The starting design is a nanobody of 116 residues that lies against the helices of alpha-hemoglobin-stabilizing protein, using both its CDR loops and a face of its framework.

Target sequence: MALIQTNKDLISKGIKEFNILLNQQVFSDPAISEEAMVTVVNDWVSFYINYYKKQLSGEQDEQDKALQEFRQELNTLSASFLDKYRNFLKSS

Starting nanobody: QLQLVESGGGLVQAGGSLRLSCTASGSILVAGWFRQGPGKEREFVAVINWSLGVAYYVDSVKGRFTISRDNAKNTLYLQMNSLKSEDTAVYYCAAVDRADDDSFYWGKGTRVTVSS

Computed backbone of the complex, before any changes:
Amino acid sequence: MALIQTNKDLISKGIKEFNILLNQQVFSDPAISEEAMVTVVNDWVSFYINYYKKQLSGEQDEQDKALQEFRQELNTLSASFLDKYRNFLKSS
Amino acid sequence: QLQLVESGGGLVQAGGSLRLSCTASGSILVAGWFRQGPGKEREFVAVINWSLGVAYYVDSVKGRFTISRDNAKNTLYLQMNSLKSEDTAVYYCAAVDRADDDSFYWGKGTRVTVSS
Repeated sequence: MALIQTNKDLISKGIKEFNILLNQQVFSDPAISEEAMVTVVNDWVSFYINYYKKQLSGEQDEQDKALQEFRQELNTLSASFLDKYRNFLKSS
Repeated sequence: QLQLVESGGGLVQAGGSLRLSCTASGSILVAGWFRQGPGKEREFVAVINWSLGVAYYVDSVKGRFTISRDNAKNTLYLQMNSLKSEDTAVYYCAAVDRADDDSFYWGKGTRVTVSS
């Protein structure tokens, strides 16, 4: 039970950090297509997933559940970010 | 296994500049810099997507630090300008191996000391 709470605390920190970094991004180069930005964001997600995966503890299925939740939340944030990028491209 | 070797750290006066390098033994998918100051937790500094070179930064270094990469040299850089005493830390590069997107590797770190 303590290991499950520790994993939830770690991914909550990671979600918050990822969201802050996404929201600080300044859009400046409209030559980067939406498709290319999807690649960039997915690479950033991979970086965060793998950084935090190394810090999870406990039984493998508990770690897998934490990673699934983490990935789902990062994907939700990424979709919102990419929607903002699409709007930037429309106005450029 | 991806090996990462940092260099370029040293002692510098506040307001000065340093350029850190991190040479990788193989292809990088995405890479970044972290730092750990005295008595502090390790913190994220910057990340760059390797193929397009798109980066972002923690707010405390934005406008002063620039992350970049050189594909021909398999090398990640951190240009640090307008250095402040709070930038004193051991700086670590980290990367996901392009051949294994379920990977994460660290360098050994390079020390940066900013004196007033």

Numbering runs sequentially along each chain and follows no antibody scheme. Every structure here, and every rise or fall in binding, is computed rather than measured.

At the centre of the interface, the binder's Val30, Phe34, Val47, Ala94, Val96 and Phe104 gather around the target's Phe47. Binder Asn49 hydrogen-bonds to target Asp43, and binder Tyr56 rests against target Leu21, Gln25 and Trp44. Farther out, binder Glu41 and Asp102 form salt bridges with target Lys13 and Lys53, respectively. Each mutant is made from, and compared with, the best design so far, called the incumbent.

The Leu29Lys mutant shows a predicted gain in affinity. In CDR1, the leucine lies against target Asp43, and so does the lysine that replaces it. No salt bridge appears in this model, but a positive side chain is plausibly a better neighbour for a carboxylate than a hydrocarbon is. This mutant becomes the incumbent.

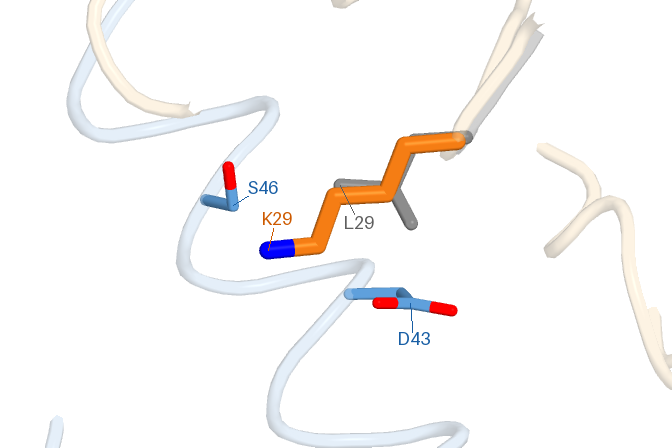
Leu29Lys beside target Asp43 and Ser46, with the old side chain gray, the new one orange and the target's residues blue. Each close-up shows one of several predicted models, with close polar atoms joined by dashes; the text goes by what most predictions agree on, which may be fewer bonds.

The computed affinity of Phe104Leu is lower than the incumbent's. Near the end of CDR3, the phenylalanine touches target Phe47, Asn50, Tyr51 and Lys54; leucine no longer reaches Lys54. A flat ring probably fills this aromatic patch better, and a new salt bridge from binder Lys29 to target Asp43 does not rescue the mutant.

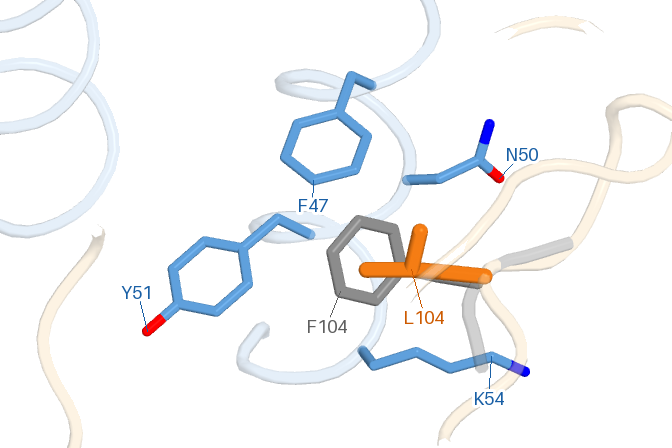
Phe104Leu with target Phe47, Asn50, Tyr51 and Lys54.

For Gly32Ala, the modelled effect on binding is strongly unfavorable. The glycine, just after CDR1, only grazes target Phe47. Alanine presses against that ring, while binder Ala94 loses contact with it. Even a methyl group may be enough to disturb how the ring is seated.

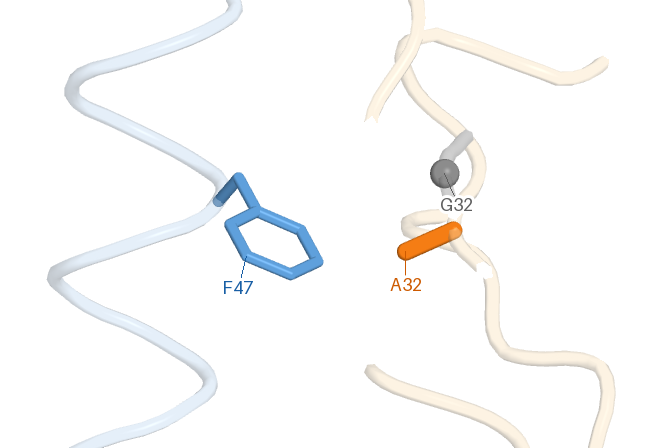
Gly32Ala next to target Phe47.

As a variant of the incumbent, Val54Ile is expected to be a weaker binder. This CDR2 valine meets target Val40 and Trp44, whereas isoleucine, though larger, meets only Val40. The salt bridge from binder Asp102 to target Lys53 also disappears, suggesting that the extra carbon shifts the fit.

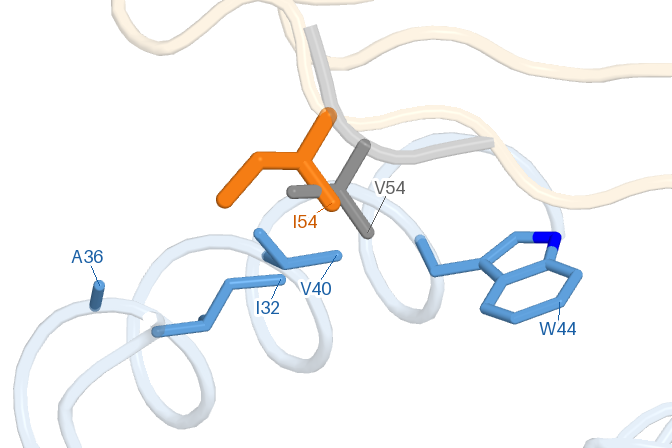
Val54Ile among target Ile32, Ala36, Val40 and Trp44.

With Ala95Met, binding rises, according to the model. Neither residue, at the base of CDR3, does more than brush target Phe47, so direct contact does not explain the gain. Elsewhere, binder Lys29 forms a salt bridge with target Asp43 and binder Arg42 reaches target Tyr51 and Gln55, while binder Phe34 and Val96 let go of Phe47. The effect may be an indirect resettling of the interface. Met95 joins Lys29 in the incumbent.

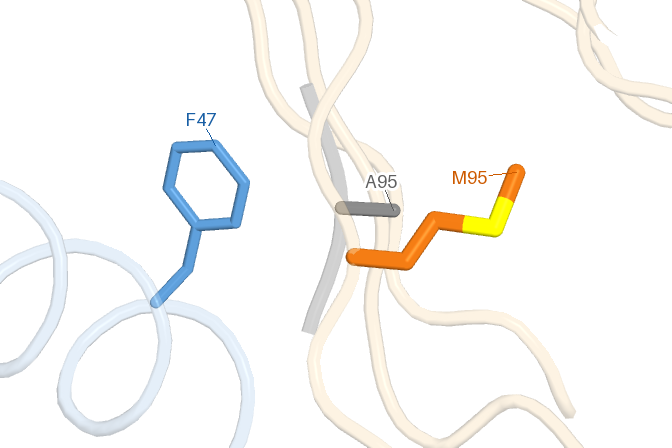
Ala95Met with target Phe47.

The prediction for Asn49Val is that it greatly reduces binding. Both side chains, in CDR2, touch target Val40 and Asp43, but valine cannot make the asparagine's hydrogen bond to Asp43. Covering a carboxylate while removing its polar partner is a likely cost. Binder Val54 also loses a backbone hydrogen bond to target Trp44.

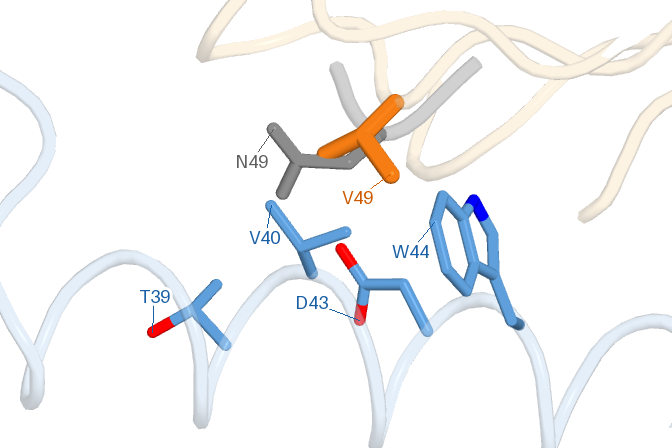
Asn49Val with target Thr39, Val40, Asp43 and Trp44.

Val54Ile, now made alongside Met95, shows a predicted loss in affinity. This time isoleucine keeps the contacts with target Val40 and Trp44, including the backbone hydrogen bond. The contacts offer no explanation, but valine is preferred in both backgrounds.

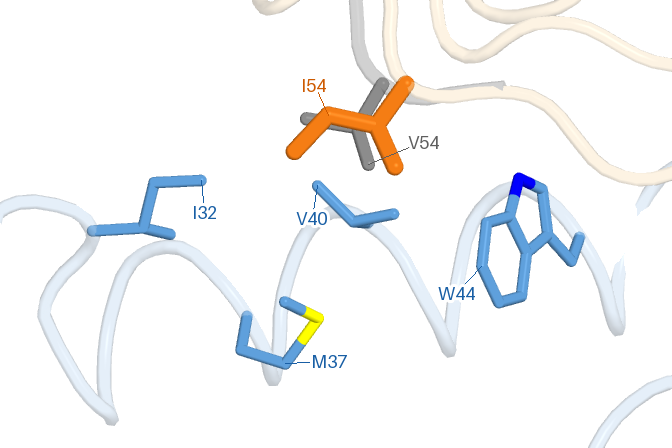
Val54Ile among target Ile32, Met37, Val40 and Trp44.

The modelled affinity of Val30Thr is far below the incumbent's. The CDR1 valine lies against target Asp43 and Phe47; threonine retains only Phe47, and binder Arg42 comes away from target Tyr51 and Gln55. Since valine and threonine are nearly the same shape, the likely problem is a hydroxyl replacing a methyl beside an aromatic ring.

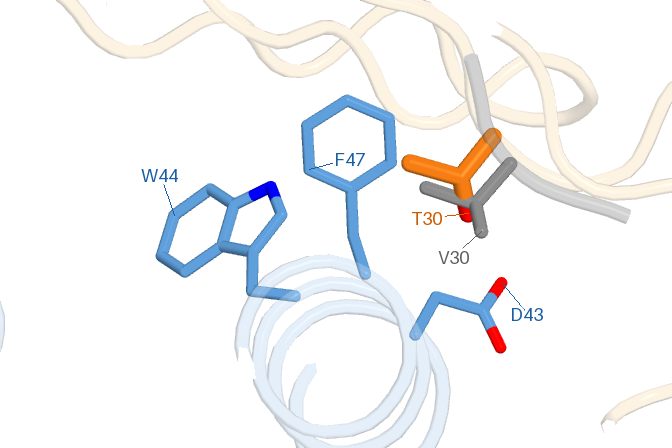
Val30Thr with target Asp43, Trp44 and Phe47.

For Ala94Tyr, the computed effect on binding is very unfavorable. The alanine, at the foot of CDR3, sits directly against target Phe47. The mutant cannot be placed reliably on the target, so its contacts are unknown, but tyrosine may well occupy the space that Phe47 needs.

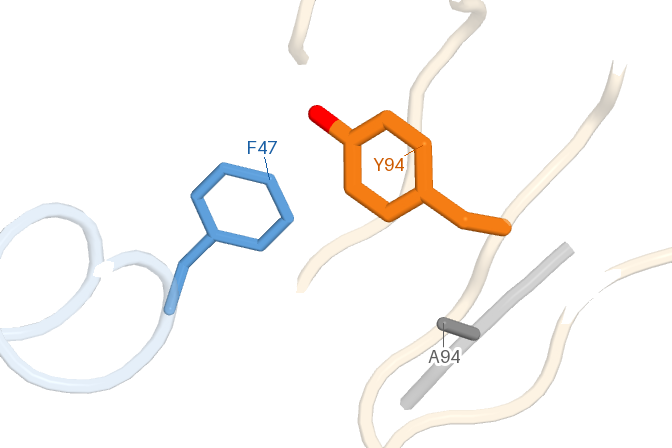
Ala94Tyr next to target Phe47.

Phe104Tyr is predicted to be a much weaker binder than the incumbent. Tyrosine keeps the contacts with target Phe47, Asn50, Tyr51 and Lys54, so these do not account for the loss. Perhaps the added hydroxyl is shielded from water without finding a hydrogen-bond partner.

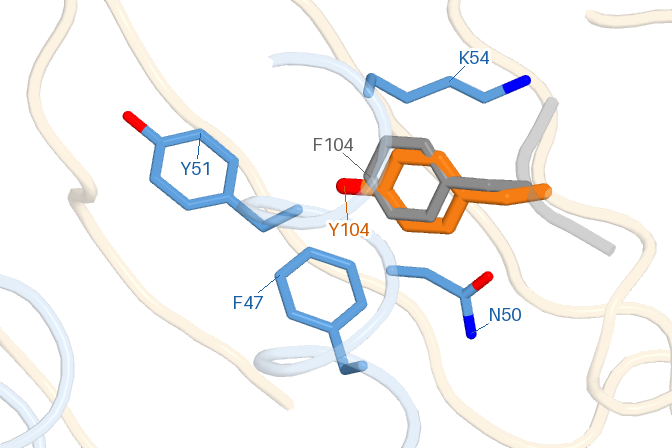
Phe104Tyr with target Phe47, Asn50, Tyr51 and Lys54.

With Val30Tyr, modelled binding drops steeply. Valine fits against target Asp43 and Phe47, whereas tyrosine yields no trustworthy arrangement of the complex. Taken with the threonine result, this suggests that the position needs a side chain that is both compact and nonpolar.

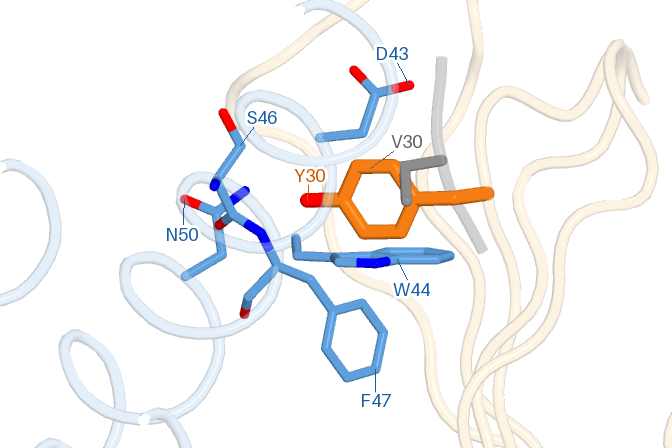
Val30Tyr with target Asp43, Trp44, Ser46, Phe47 and Asn50.

Ala55Met is forecast to reduce binding sharply. The alanine, just past the CDR2 turn, skims target Gln25 and Trp44, and methionine skims only Gln25. Its binder neighbours change too: Val54 loses its backbone hydrogen bond to Trp44, and Tyr56 its contact with target Phe18. The longer side chain may displace this stretch of strand.

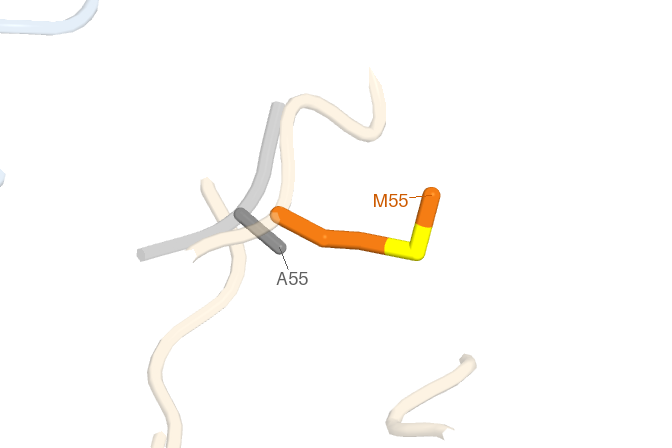
Ala55Met, with no target residue near enough to be drawn.

The Phe104Trp mutant shows a large predicted loss in affinity. Phenylalanine spans target Phe47, Asn50, Tyr51 and Lys54, but with tryptophan the complex is too uncertain to read. As smaller, more polar and larger replacements all fare worse, the site seems closely matched to a plain phenyl ring.

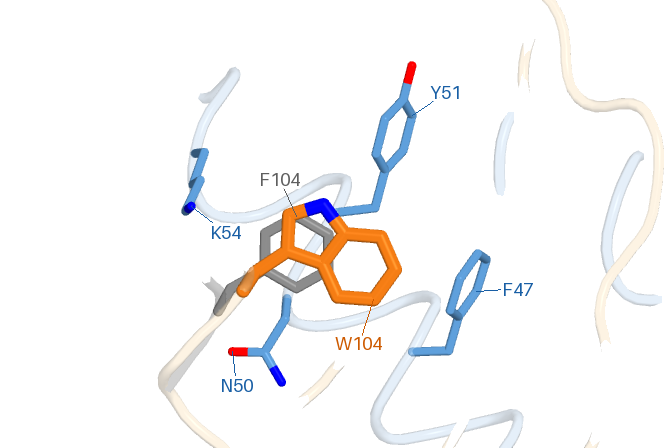
Phe104Trp with target Phe47, Asn50, Tyr51 and Lys54.

The expected affinity of Lys29Asp is much lower than the incumbent's. The lysine forms a salt bridge with target Asp43, and the mutation reverses its charge. No dependable bound structure emerges, though repulsion between neighbouring carboxylates is a natural reading.

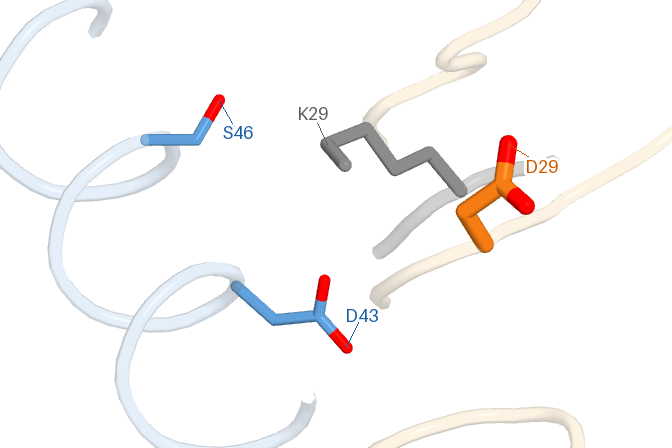
Lys29Asp beside target Asp43 and Ser46.

For Leu52Val, the predicted effect on binding is strongly unfavorable. Both residues, at the tip of CDR2, touch target Ala36 and Val40, so the local contacts leave this unexplained. Across the interface, binder Arg42 leaves target Tyr51 and Gln55 while other contacts form. A shorter side chain might make the nanobody tilt to reach the same surface.

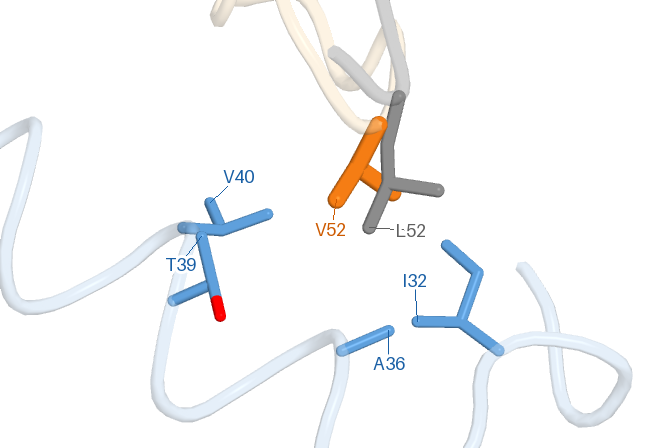
Leu52Val among target Ile32, Ala36, Thr39 and Val40.

With Lys29Gly, binding falls a long way in the model. Glycine has no side chain to pair with target Asp43, and the mutant's placement is unresolved. Repulsion cannot be the cause here. Glycine offers neither lysine's charge nor leucine's contact surface, and it may also loosen the loop.

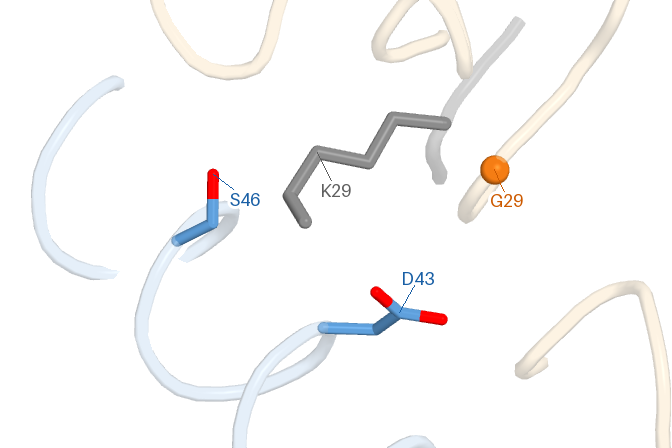
Lys29Gly beside target Asp43 and Ser46.

The prediction for Ala31Leu is a severe reduction in binding. This CDR1 alanine makes only glancing contact with target Phe47, and the leucine mutant gives no credible complex to inspect. Added bulk could distort the segment carrying binder Val30 and Gly32, both of which are sensitive to change.

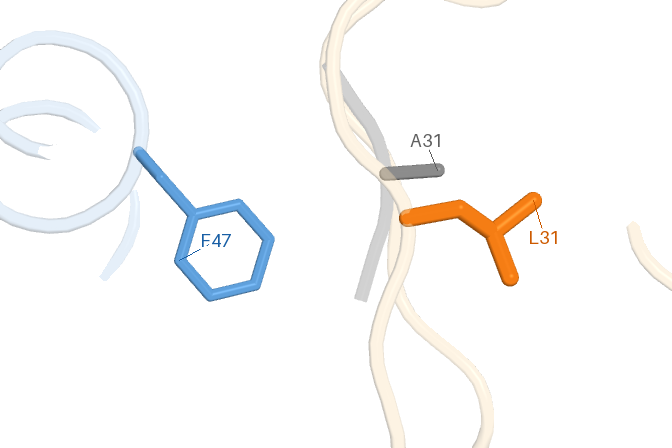
Ala31Leu with target Phe47.

Tyr56Ala is predicted to enhance binding. On the strand after CDR2, the tyrosine contacts target Phe18, Leu21 and Trp44 and hydrogen-bonds to the Phe18 backbone. Alanine keeps only Leu21 and Trp44, and binder Lys62 trades its hydrogen bond to the backbone of target Gln24 for simple contact. These losses do not explain a gain; possibly the large ring costs more in crowding than it returns. Ala56 is carried forward.

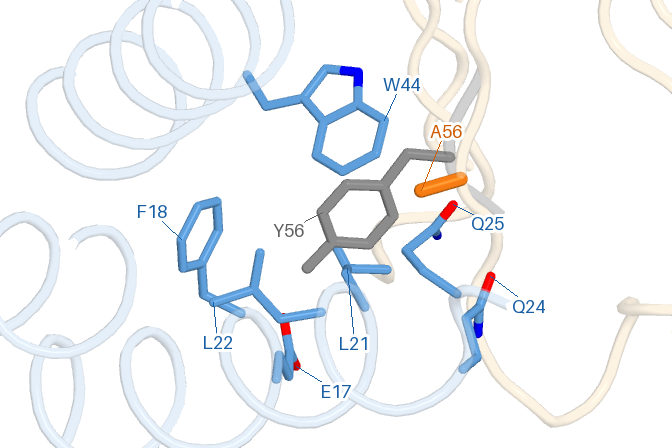
Tyr56Ala with nearby target residues, including Phe18, Leu21, Gln24, Gln25 and Trp44.

The best design overall combines Leu29Lys, Ala95Met and Tyr56Ala. It is predicted to bind far better than the starting nanobody, and its interface is modelled with confidence.

Final nanobody: QLQLVESGGGLVQAGGSLRLSCTASGSIKVAGWFRQGPGKEREFVAVINWSLGVAAYVDSVKGRFTISRDNAKNTLYLQMNSLKSEDTAVYYCAMVDRADDDSFYWGKGTRVTVSS

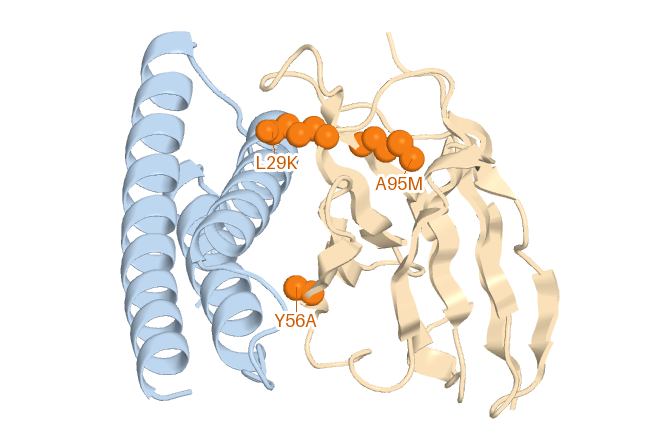
The whole final complex, with the target pale blue, the binder pale orange and the side chains that differ from the start as orange spheres.

What the predictions favor against this target is, first, a close nonpolar fit around its Phe47. On the binder, that means valine at 30, phenylalanine at 104, and very small residues at 31, 32 and 94. The framework's Phe44 and Val47 also line this region, though neither is varied here. Second, target Asp43 is best served by polar partners: a positive lysine at binder position 29 and a hydrogen-bonding asparagine at 49. Third, the target's hydrophobic stretch of Ala36, Val40 and Trp44 suits binder Leu52 and Val54, where even similar side chains do worse. Alanine is favored over tyrosine at binder position 56, facing target Leu21 and Trp44, and methionine over alanine at 95, probably for an indirect reason.

The binder changes to avoid, by these predictions, are added bulk at 30, 31, 32, 54, 55 or 94, a hydroxyl at 30 or 104, a smaller or larger side chain at 104, and a shorter one at 52. Opposite target Asp43, they disfavor an acid or glycine at 29 and the loss of the hydrogen-bond donor at 49.